# A minibinder against an SprT-like domain-containing protein

Target, an SprT-like domain-containing protein: MKIEKIKLPIYHGTLIVIKTKKMSKVAAKYDLKNCDDCDAITFVRSNKKGIKKYFVAFENAKPSIIAHETVHVVNYIYQHHCIELDRFNDEPQAYLTGFIFDEIYKSLNKKNGNKQQ

Starting binder, 65 residues: QRERFRDRRGNVYDLVRIGRAERWMNLIVTPFSGTRRTPDGRRQPVIAYIFRRRSRAFLLVHRRQ

Backbone model:
């Protein structure tokens, strides 16, 4: 199980990317239910001060799976900050989506951690 | 620093900067506080972030609770 923590600019809180070969290990560590057969999962935790940690765990780094979880992360961030949705002025949401996707993608496809180049 | 911003719904925002601008990707993002005047004349307090890229600006609005 590999865990990477990424501070969120502007929106605050922490994005926590988990790479695992067994989702059951993530479920046991974080007391999650009904995720034994999940390729990926997104969940949120708060500390006592209300600071949010946005967890995304993956068995598979496939881009479509990353995109799916990215939507969940962005929605949680928006919900936490009570951000007004505006379908006709969604550039800030689009930038956040791209940022979250890129950070997850980079974390799951780390360079020299897995390969000699 | 003061900014006036109009959205597609006809709201007019009168905003005063409340924090430092922050560079993020190709954007400059600056926090503001102020009032939103709706087309029917109501005034509401808001917190807003103006995301700027070159000549373009995008408004992100937080509902106060």
């Amino acid at each position: 199980m590999k865990i990477e923590k990424i501070k969120l600019p502007i929106y605050h809180g922490t994005l926590i990317v988990i790479k695992t070969k067994k989702m059951s290990k993530v479920a046991a560590k974080y007391d999650l239910k009904n995720c034994d057969d999940c390729d990926a999962i997104t969940f949120v935790r708060s500390n006592k001060k209300g600071i949010k940690k946005y967890f995304v765990a993956f068995e598979n780094a496939k881009p479509s799976i990353i995109a799916h979880e990215t939507v969940h992360v962005v929605n949680y961030i928006y919900q936490h900050h009570c951000i007004e949705l505006d379908r006709f002025n969604d550039e800030p949401q689009a930038y956040l989506t791209g940022f979250i996707f890129d950070e997850i993608y980079k974390s799951l496809n780390k360079k020299n951690g897995n390969k000699q180049q | 620093q003061r900014e006036r911003f109009r959205d597609r719904r006809g709201n007019v925002y009168d905003l005063v900067r409340i924090g430092r601008a922050e560079r993020w990707m190709n954007l400059i993002v600056t926090p503001f506080s102020g009032t939103r005047r709706t087309p029917d004349g109501r005034r509401q307090p808001v917190i807003a972030y103006i995301f700027r890229r070159r000549s373009r600006a995008f408004l992100l609005v937080h509902r106060r609770q």

The site combined a hydrophobic face with a polar edge. On the face, target loop residues Pro9, Ile10 and Tyr11 and helical residues Pro92, Tyr95, Leu96 and Phe99 met side chains from the binder's strands. At the edge, the binder's last strand hydrogen-bonded to the backbone of target Cys82 and Glu84.

All structures and effects on binding here were computational predictions, not measurements. Each variant was made from the best binder so far, the parent sequence, and compared with it.

## The face around target Pro92 and Tyr95

Phe51Val, Phe58Gln and Val61Met versus the parent sequence gave a large predicted advantage to the parent. Binder Phe51 and Phe58 had both rested on target Pro92, while Val61 paired with the backbone of target Glu84. The variant could not be placed reliably. Aromatic rings pack well against proline, so losing them may have mattered.

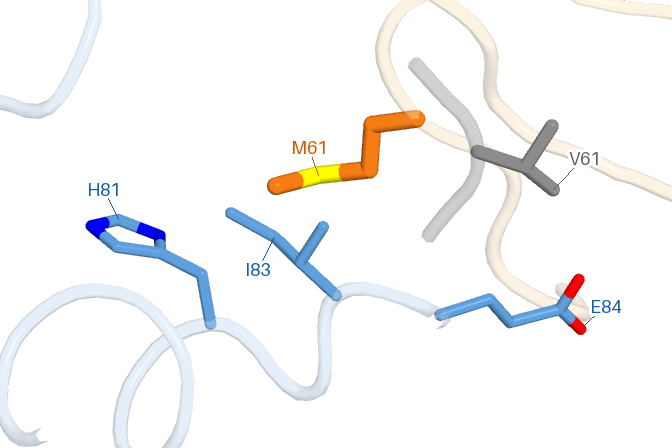
Val61Met near target His81, Ile83 and Glu84, with the variant laid onto the earlier pose (old side chain gray, new orange, target residues blue). The close-ups each come from a single predicted structure, whose polar contacts are dashed; the text follows the consensus of the predictions, so the two can differ.

Trp24Leu, Leu27Phe and His62Ala were likely a setback. Binder Trp24 had stretched across target Pro9, Ile10, Tyr11, Tyr95, Leu96 and Phe99; leucine reached only Ile10 and Phe99. Binder Phe27 stayed on target Tyr95, and Ala62 touched target Ile83 instead of His81. This variant alone could not assign blame.

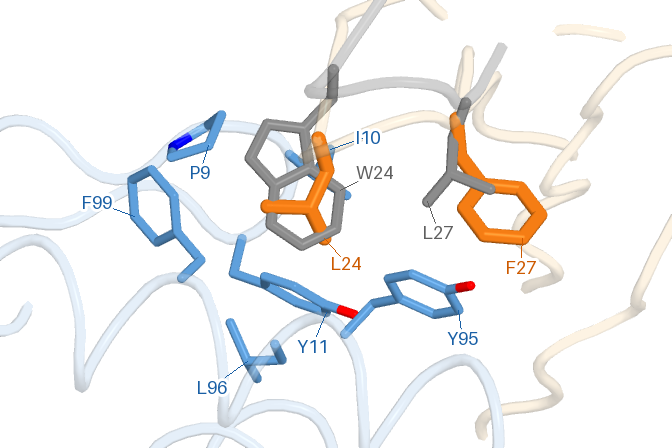
Trp24Leu and Leu27Phe with target Pro9, Ile10, Tyr11, Tyr95, Leu96 and Phe99.

Trp24Phe, Met25Lys and Phe51Ala produced much weaker predicted binding, and no dependable model of the complex. They shrank the binder's broadest contact, put a charge where Met25 had met target Tyr95, and removed a ring from target Pro92. Any of these could have hurt on a nonpolar surface.

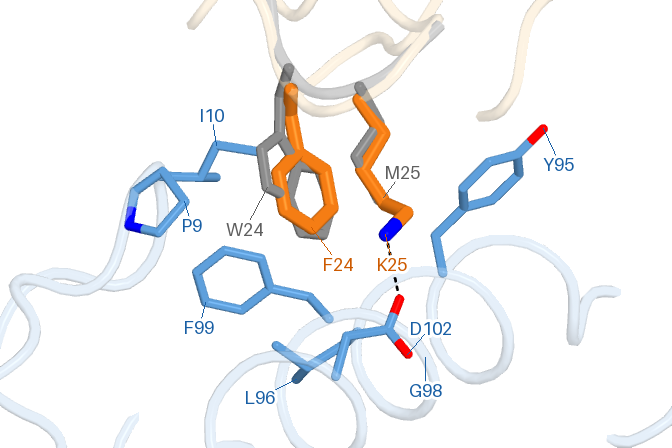
Trp24Phe and Met25Lys near target Ile10, Tyr95, Phe99 and Asp102.

Relative to the parent sequence, Glu22Phe, Trp24Ala and Arg53Tyr seemed to strongly disfavor complex formation in the prediction. Binder Glu22 had lain against target Ile10, and Arg53 had hydrogen-bonded to target Tyr95. The binding mode became uncertain, perhaps because the new rings could not replace the surface lost with tryptophan.

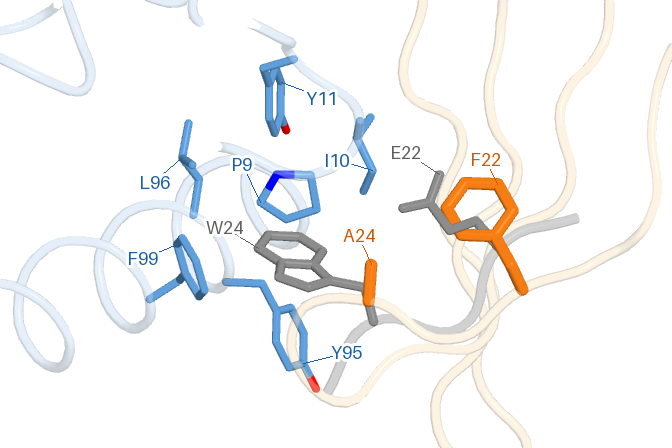
Trp24Ala and Glu22Phe near target Ile10, Tyr11, Tyr95 and Phe99.

## The acidic edge and neighboring strands

My guess from the model was that Arg9Glu left binding unchanged. Binder Arg9, in a loop, had only grazed target Asp86, and glutamate made no lasting contact. Binder Arg63 gained a salt bridge to target Glu84. Position 9 was probably too peripheral for charge reversal to matter, and the parent was kept.

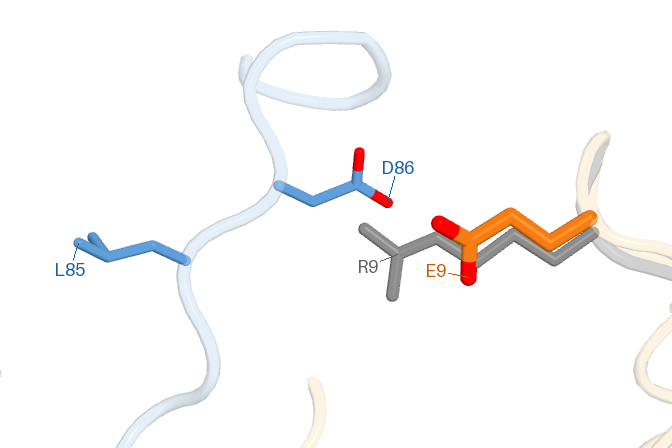
Arg9Glu beside target Leu85 and Asp86.

Predicted binding after Val29Ile, Phe51Ala and Leu60Val was far worse than the parent's. Binder Val29 had touched target Ile10, while Leu60 reached target Tyr11, Ile83 and Pro92. No trustworthy pose emerged. Again a variant lacking the ring at binder position 51 had failed, though never with that mutation alone.

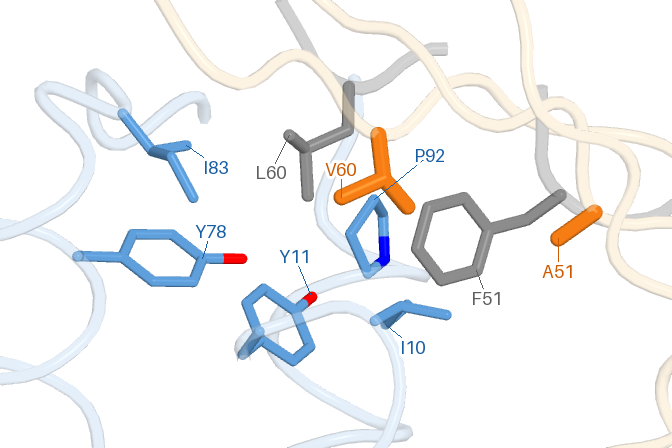
Leu60Val and Phe51Ala near target Tyr11, Ile83 and Pro92.

Arg36Lys versus the parent sequence was a predicted tie. The shorter lysine lost the salt bridge to target Glu84, and the backbone bonds from binder Val61 and Arg63 disappeared too. The contacts did not explain why this cost so little. The parent stayed.

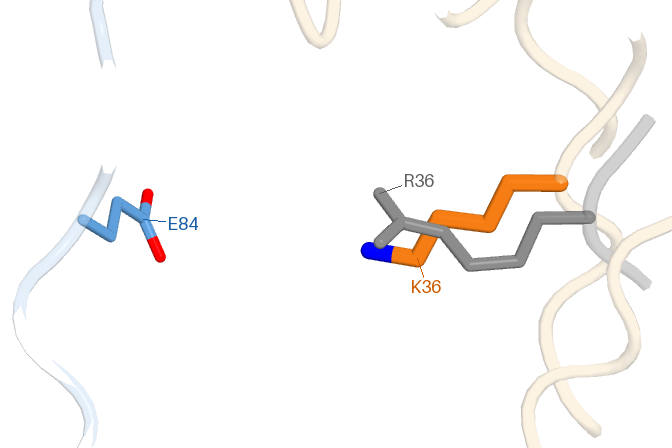
Arg36Lys beside target Glu84.

Leu27Ala, Phe51Ile and Arg63Ser were likely a severe setback. Binder Leu27 had covered target Tyr95, and Arg63 had leaned on target Glu84 while bonding to the backbone of Cys82. The variant had no convincing placement. Serine can make the same backbone bond, so reduced hydrophobic packing seemed the likelier cause.

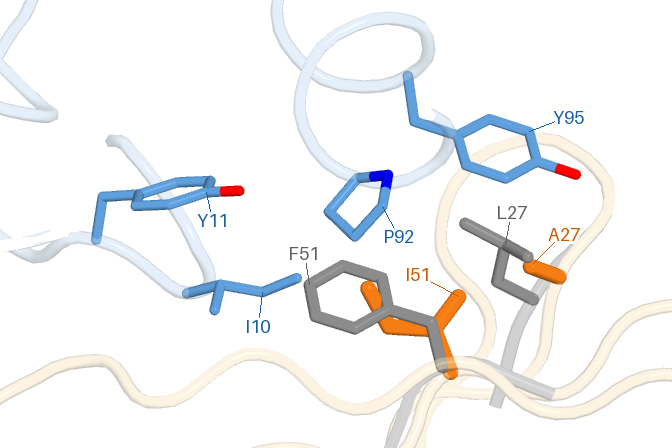
Phe51Ile and Leu27Ala near target Ile10, Tyr11, Pro92 and Tyr95.

## Between target Ile10 and Phe99

What Tyr49His produced was tighter predicted binding, and it entered the parent sequence. Tyrosine had pressed against target Ile10, which the smaller histidine merely brushed. Meanwhile, binder His62 exchanged packing on target His81 for a hydrogen bond to its backbone. The smaller ring may have let the strands settle better.

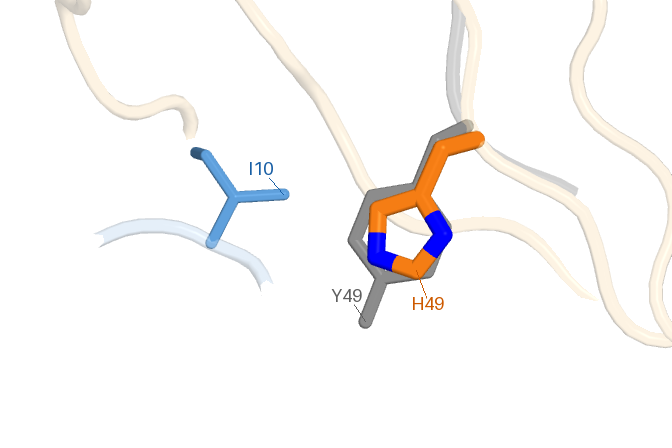
Tyr49His beside target Ile10.

Relative to this parent, Trp24Leu, Leu60Val and His62Ala were predicted to favor complex formation, and all were carried forward. Binder Leu24 retained target Tyr95 and Phe99, Val60 retained only target Pro92, and Ala62 touched target Ile83 without the hydrogen bond. In return, binder Met25 reached target Phe99, and His49 settled against target Ile10 and Tyr11. Smaller side chains may have let their neighbors approach. Trp24Leu and His62Ala had appeared in a losing variant, so their context evidently mattered.

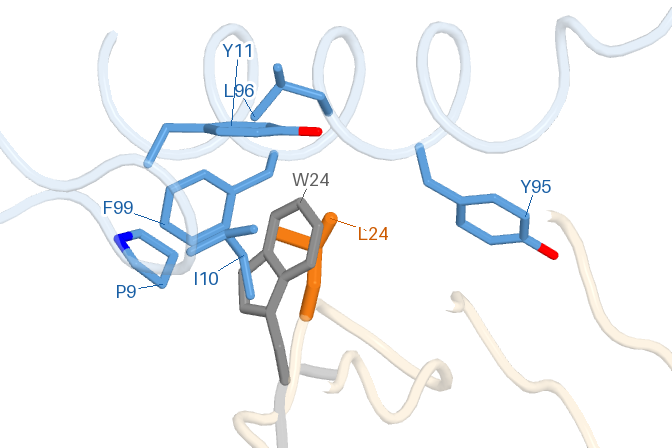
Trp24Leu with target Pro9, Ile10, Tyr11, Tyr95, Leu96 and Phe99.

My reading of the prediction was that Val29Ile weakened binding, so valine stayed. Isoleucine still met target Ile10, but binder Met25 and Arg53 lost their packing and hydrogen bond, respectively, with target Tyr95. The extra carbon may have nudged a snug interface apart.

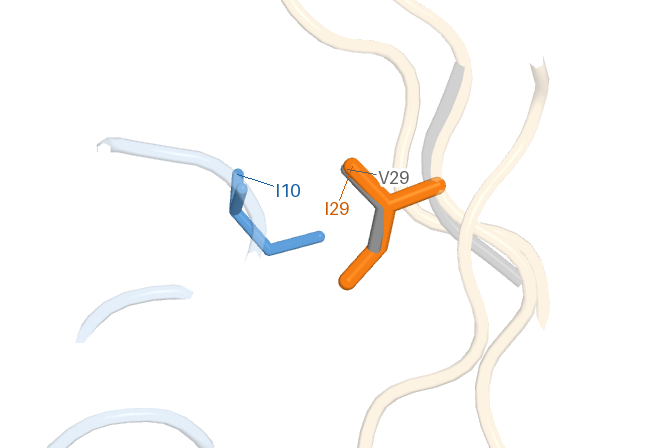
Val29Ile beside target Ile10.

Modelled binding after Met25Leu was on par with the parent's. Leucine covered target Tyr95 and Phe99 as methionine had, and binder Leu24 added target Leu96. Either nonpolar chain apparently suited this loop position, and methionine was retained.

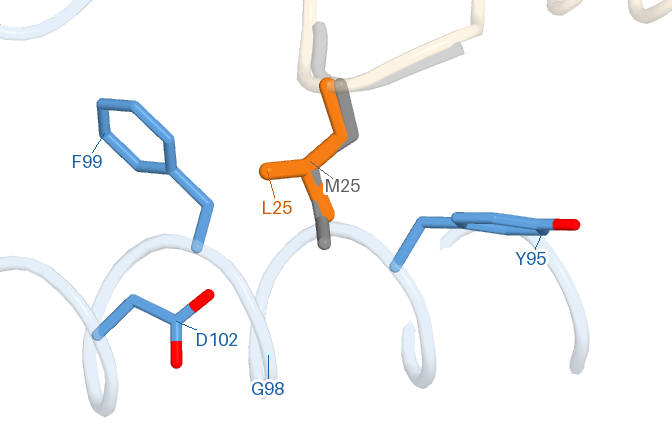
Met25Leu near target Tyr95, Gly98, Phe99 and Asp102.

## Across target Tyr11 and Tyr95

Phe5Arg, Thr35Ile and Phe51Trp versus the parent sequence gave the variant the predicted advantage, making it the new parent. Binder positions 5 and 35 had no persistent target contact before or after. Trp51 lay against target Tyr11 and Pro92, as phenylalanine had, while binder His49 left target Ile10. The broader ring plausibly covered this patch better, although the other mutations could have acted through the fold.

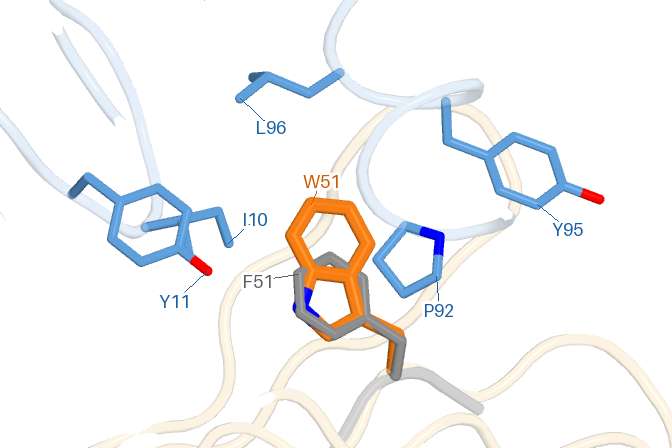
Phe51Trp with target Ile10, Tyr11, Pro92, Tyr95 and Leu96.

Met25Leu, Leu27Phe and Gln44Asp were likely a step backward. Binder position 25 shifted from target Phe99 to Tyr95, Phe27 remained on Tyr95, and position 44 stayed clear of the target. Binder His49 regained target Ile10, but Leu24 lost target Tyr95 and Trp51 lost target Tyr11. Met25Leu had been neutral earlier, so suspicion fell on the added ring.

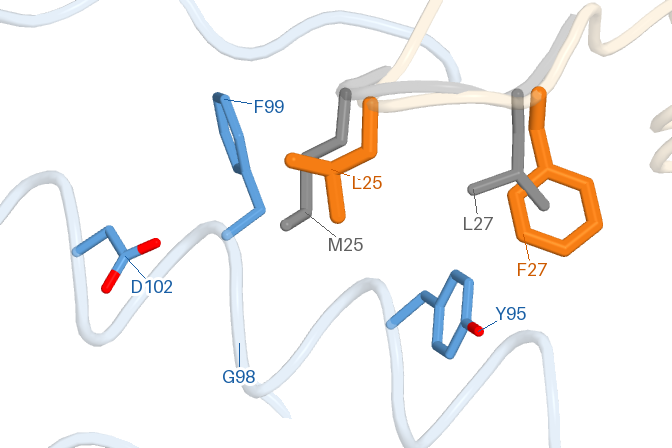
Met25Leu and Leu27Phe near target Tyr95, Gly98, Phe99 and Asp102.

Arg8Leu, Glu22Asp and Leu27Ile produced far weaker predicted binding. Binder Arg8 had formed a salt bridge with target Asp86 and lain against Phe88; uncharged leucine only skimmed Phe88. Binder Asp22 preserved the hydrogen bond to the backbone of target Ile10, and Ile27 still touched target Tyr95. The lost arginine contacts were the most visible explanation, but were not tested separately.

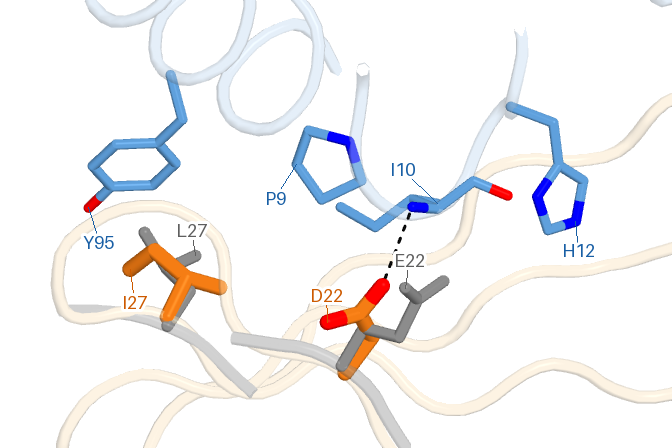
Glu22Asp and Leu27Ile near target Pro9, Ile10, His12 and Tyr95.

Relative to the parent, Leu27Phe alone seemed to disfavor the modelled complex and was dropped. Phenylalanine still met target Tyr95, but binder Trp51 again lost target Tyr11. The bulkier ring probably disturbed neighboring packing, which may also have hurt both earlier variants carrying it.

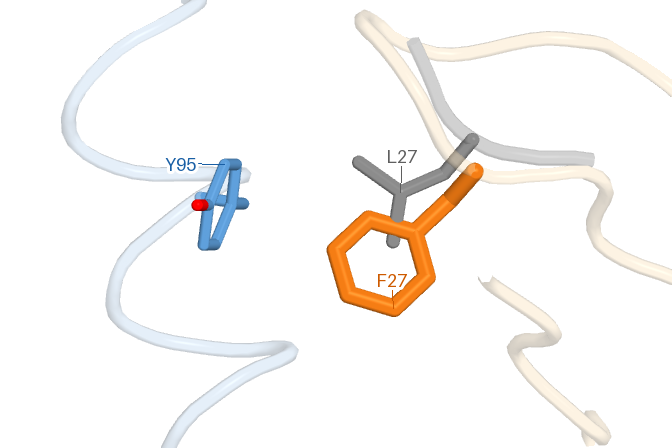
Leu27Phe beside target Tyr95.

## The whole interface

The best design combined Phe5Arg, Trp24Leu, Thr35Ile, Tyr49His, Phe51Trp, Leu60Val and His62Ala. It had a confidently modelled interface and was predicted to bind far better than the start.

Final binder: QRERRRDRRGNVYDLVRIGRAERLMNLIVTPFSGIRRTPDGRRQPVIAHIWRRRSRAFLVVARRQ

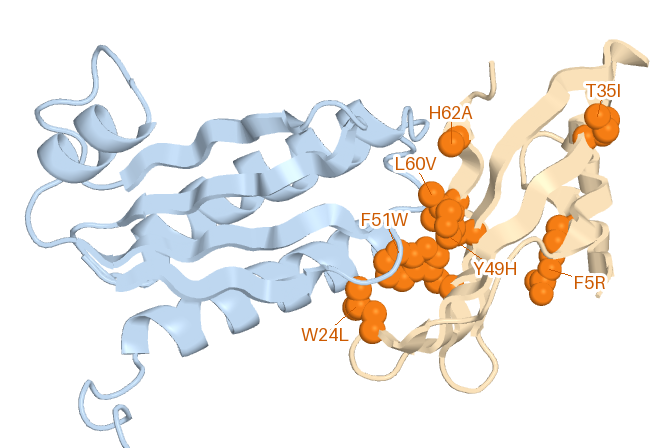
The final complex, with the target pale blue, the binder pale orange and side chains that differ from the start as orange spheres.

The predictions favored closely fitted cover of the target's hydrophobic face. That meant a large aromatic at binder position 51 against target Tyr11 and Pro92, with Phe58 alongside. Around target Tyr95 and Phe99, they favored leucine at binder positions 24 and 27, and methionine or leucine at 25. Binder Val29 and His49 suited the target's Ile10–Tyr11 loop, and the compact Val60 and Ala62 worked in combination with Leu24.

At the polar edge, the best design kept binder Arg8 against target Asp86 and Phe88, plus backbone bonds to target Cys82 and Glu84. Charge reversal at binder position 9 and lysine at 36 were tolerated. The predictions argued against extra bulk at binder positions 27 and 29 and, less directly, against nonaromatic side chains at 51, alanine at 24 or 27, and the loss of Arg8.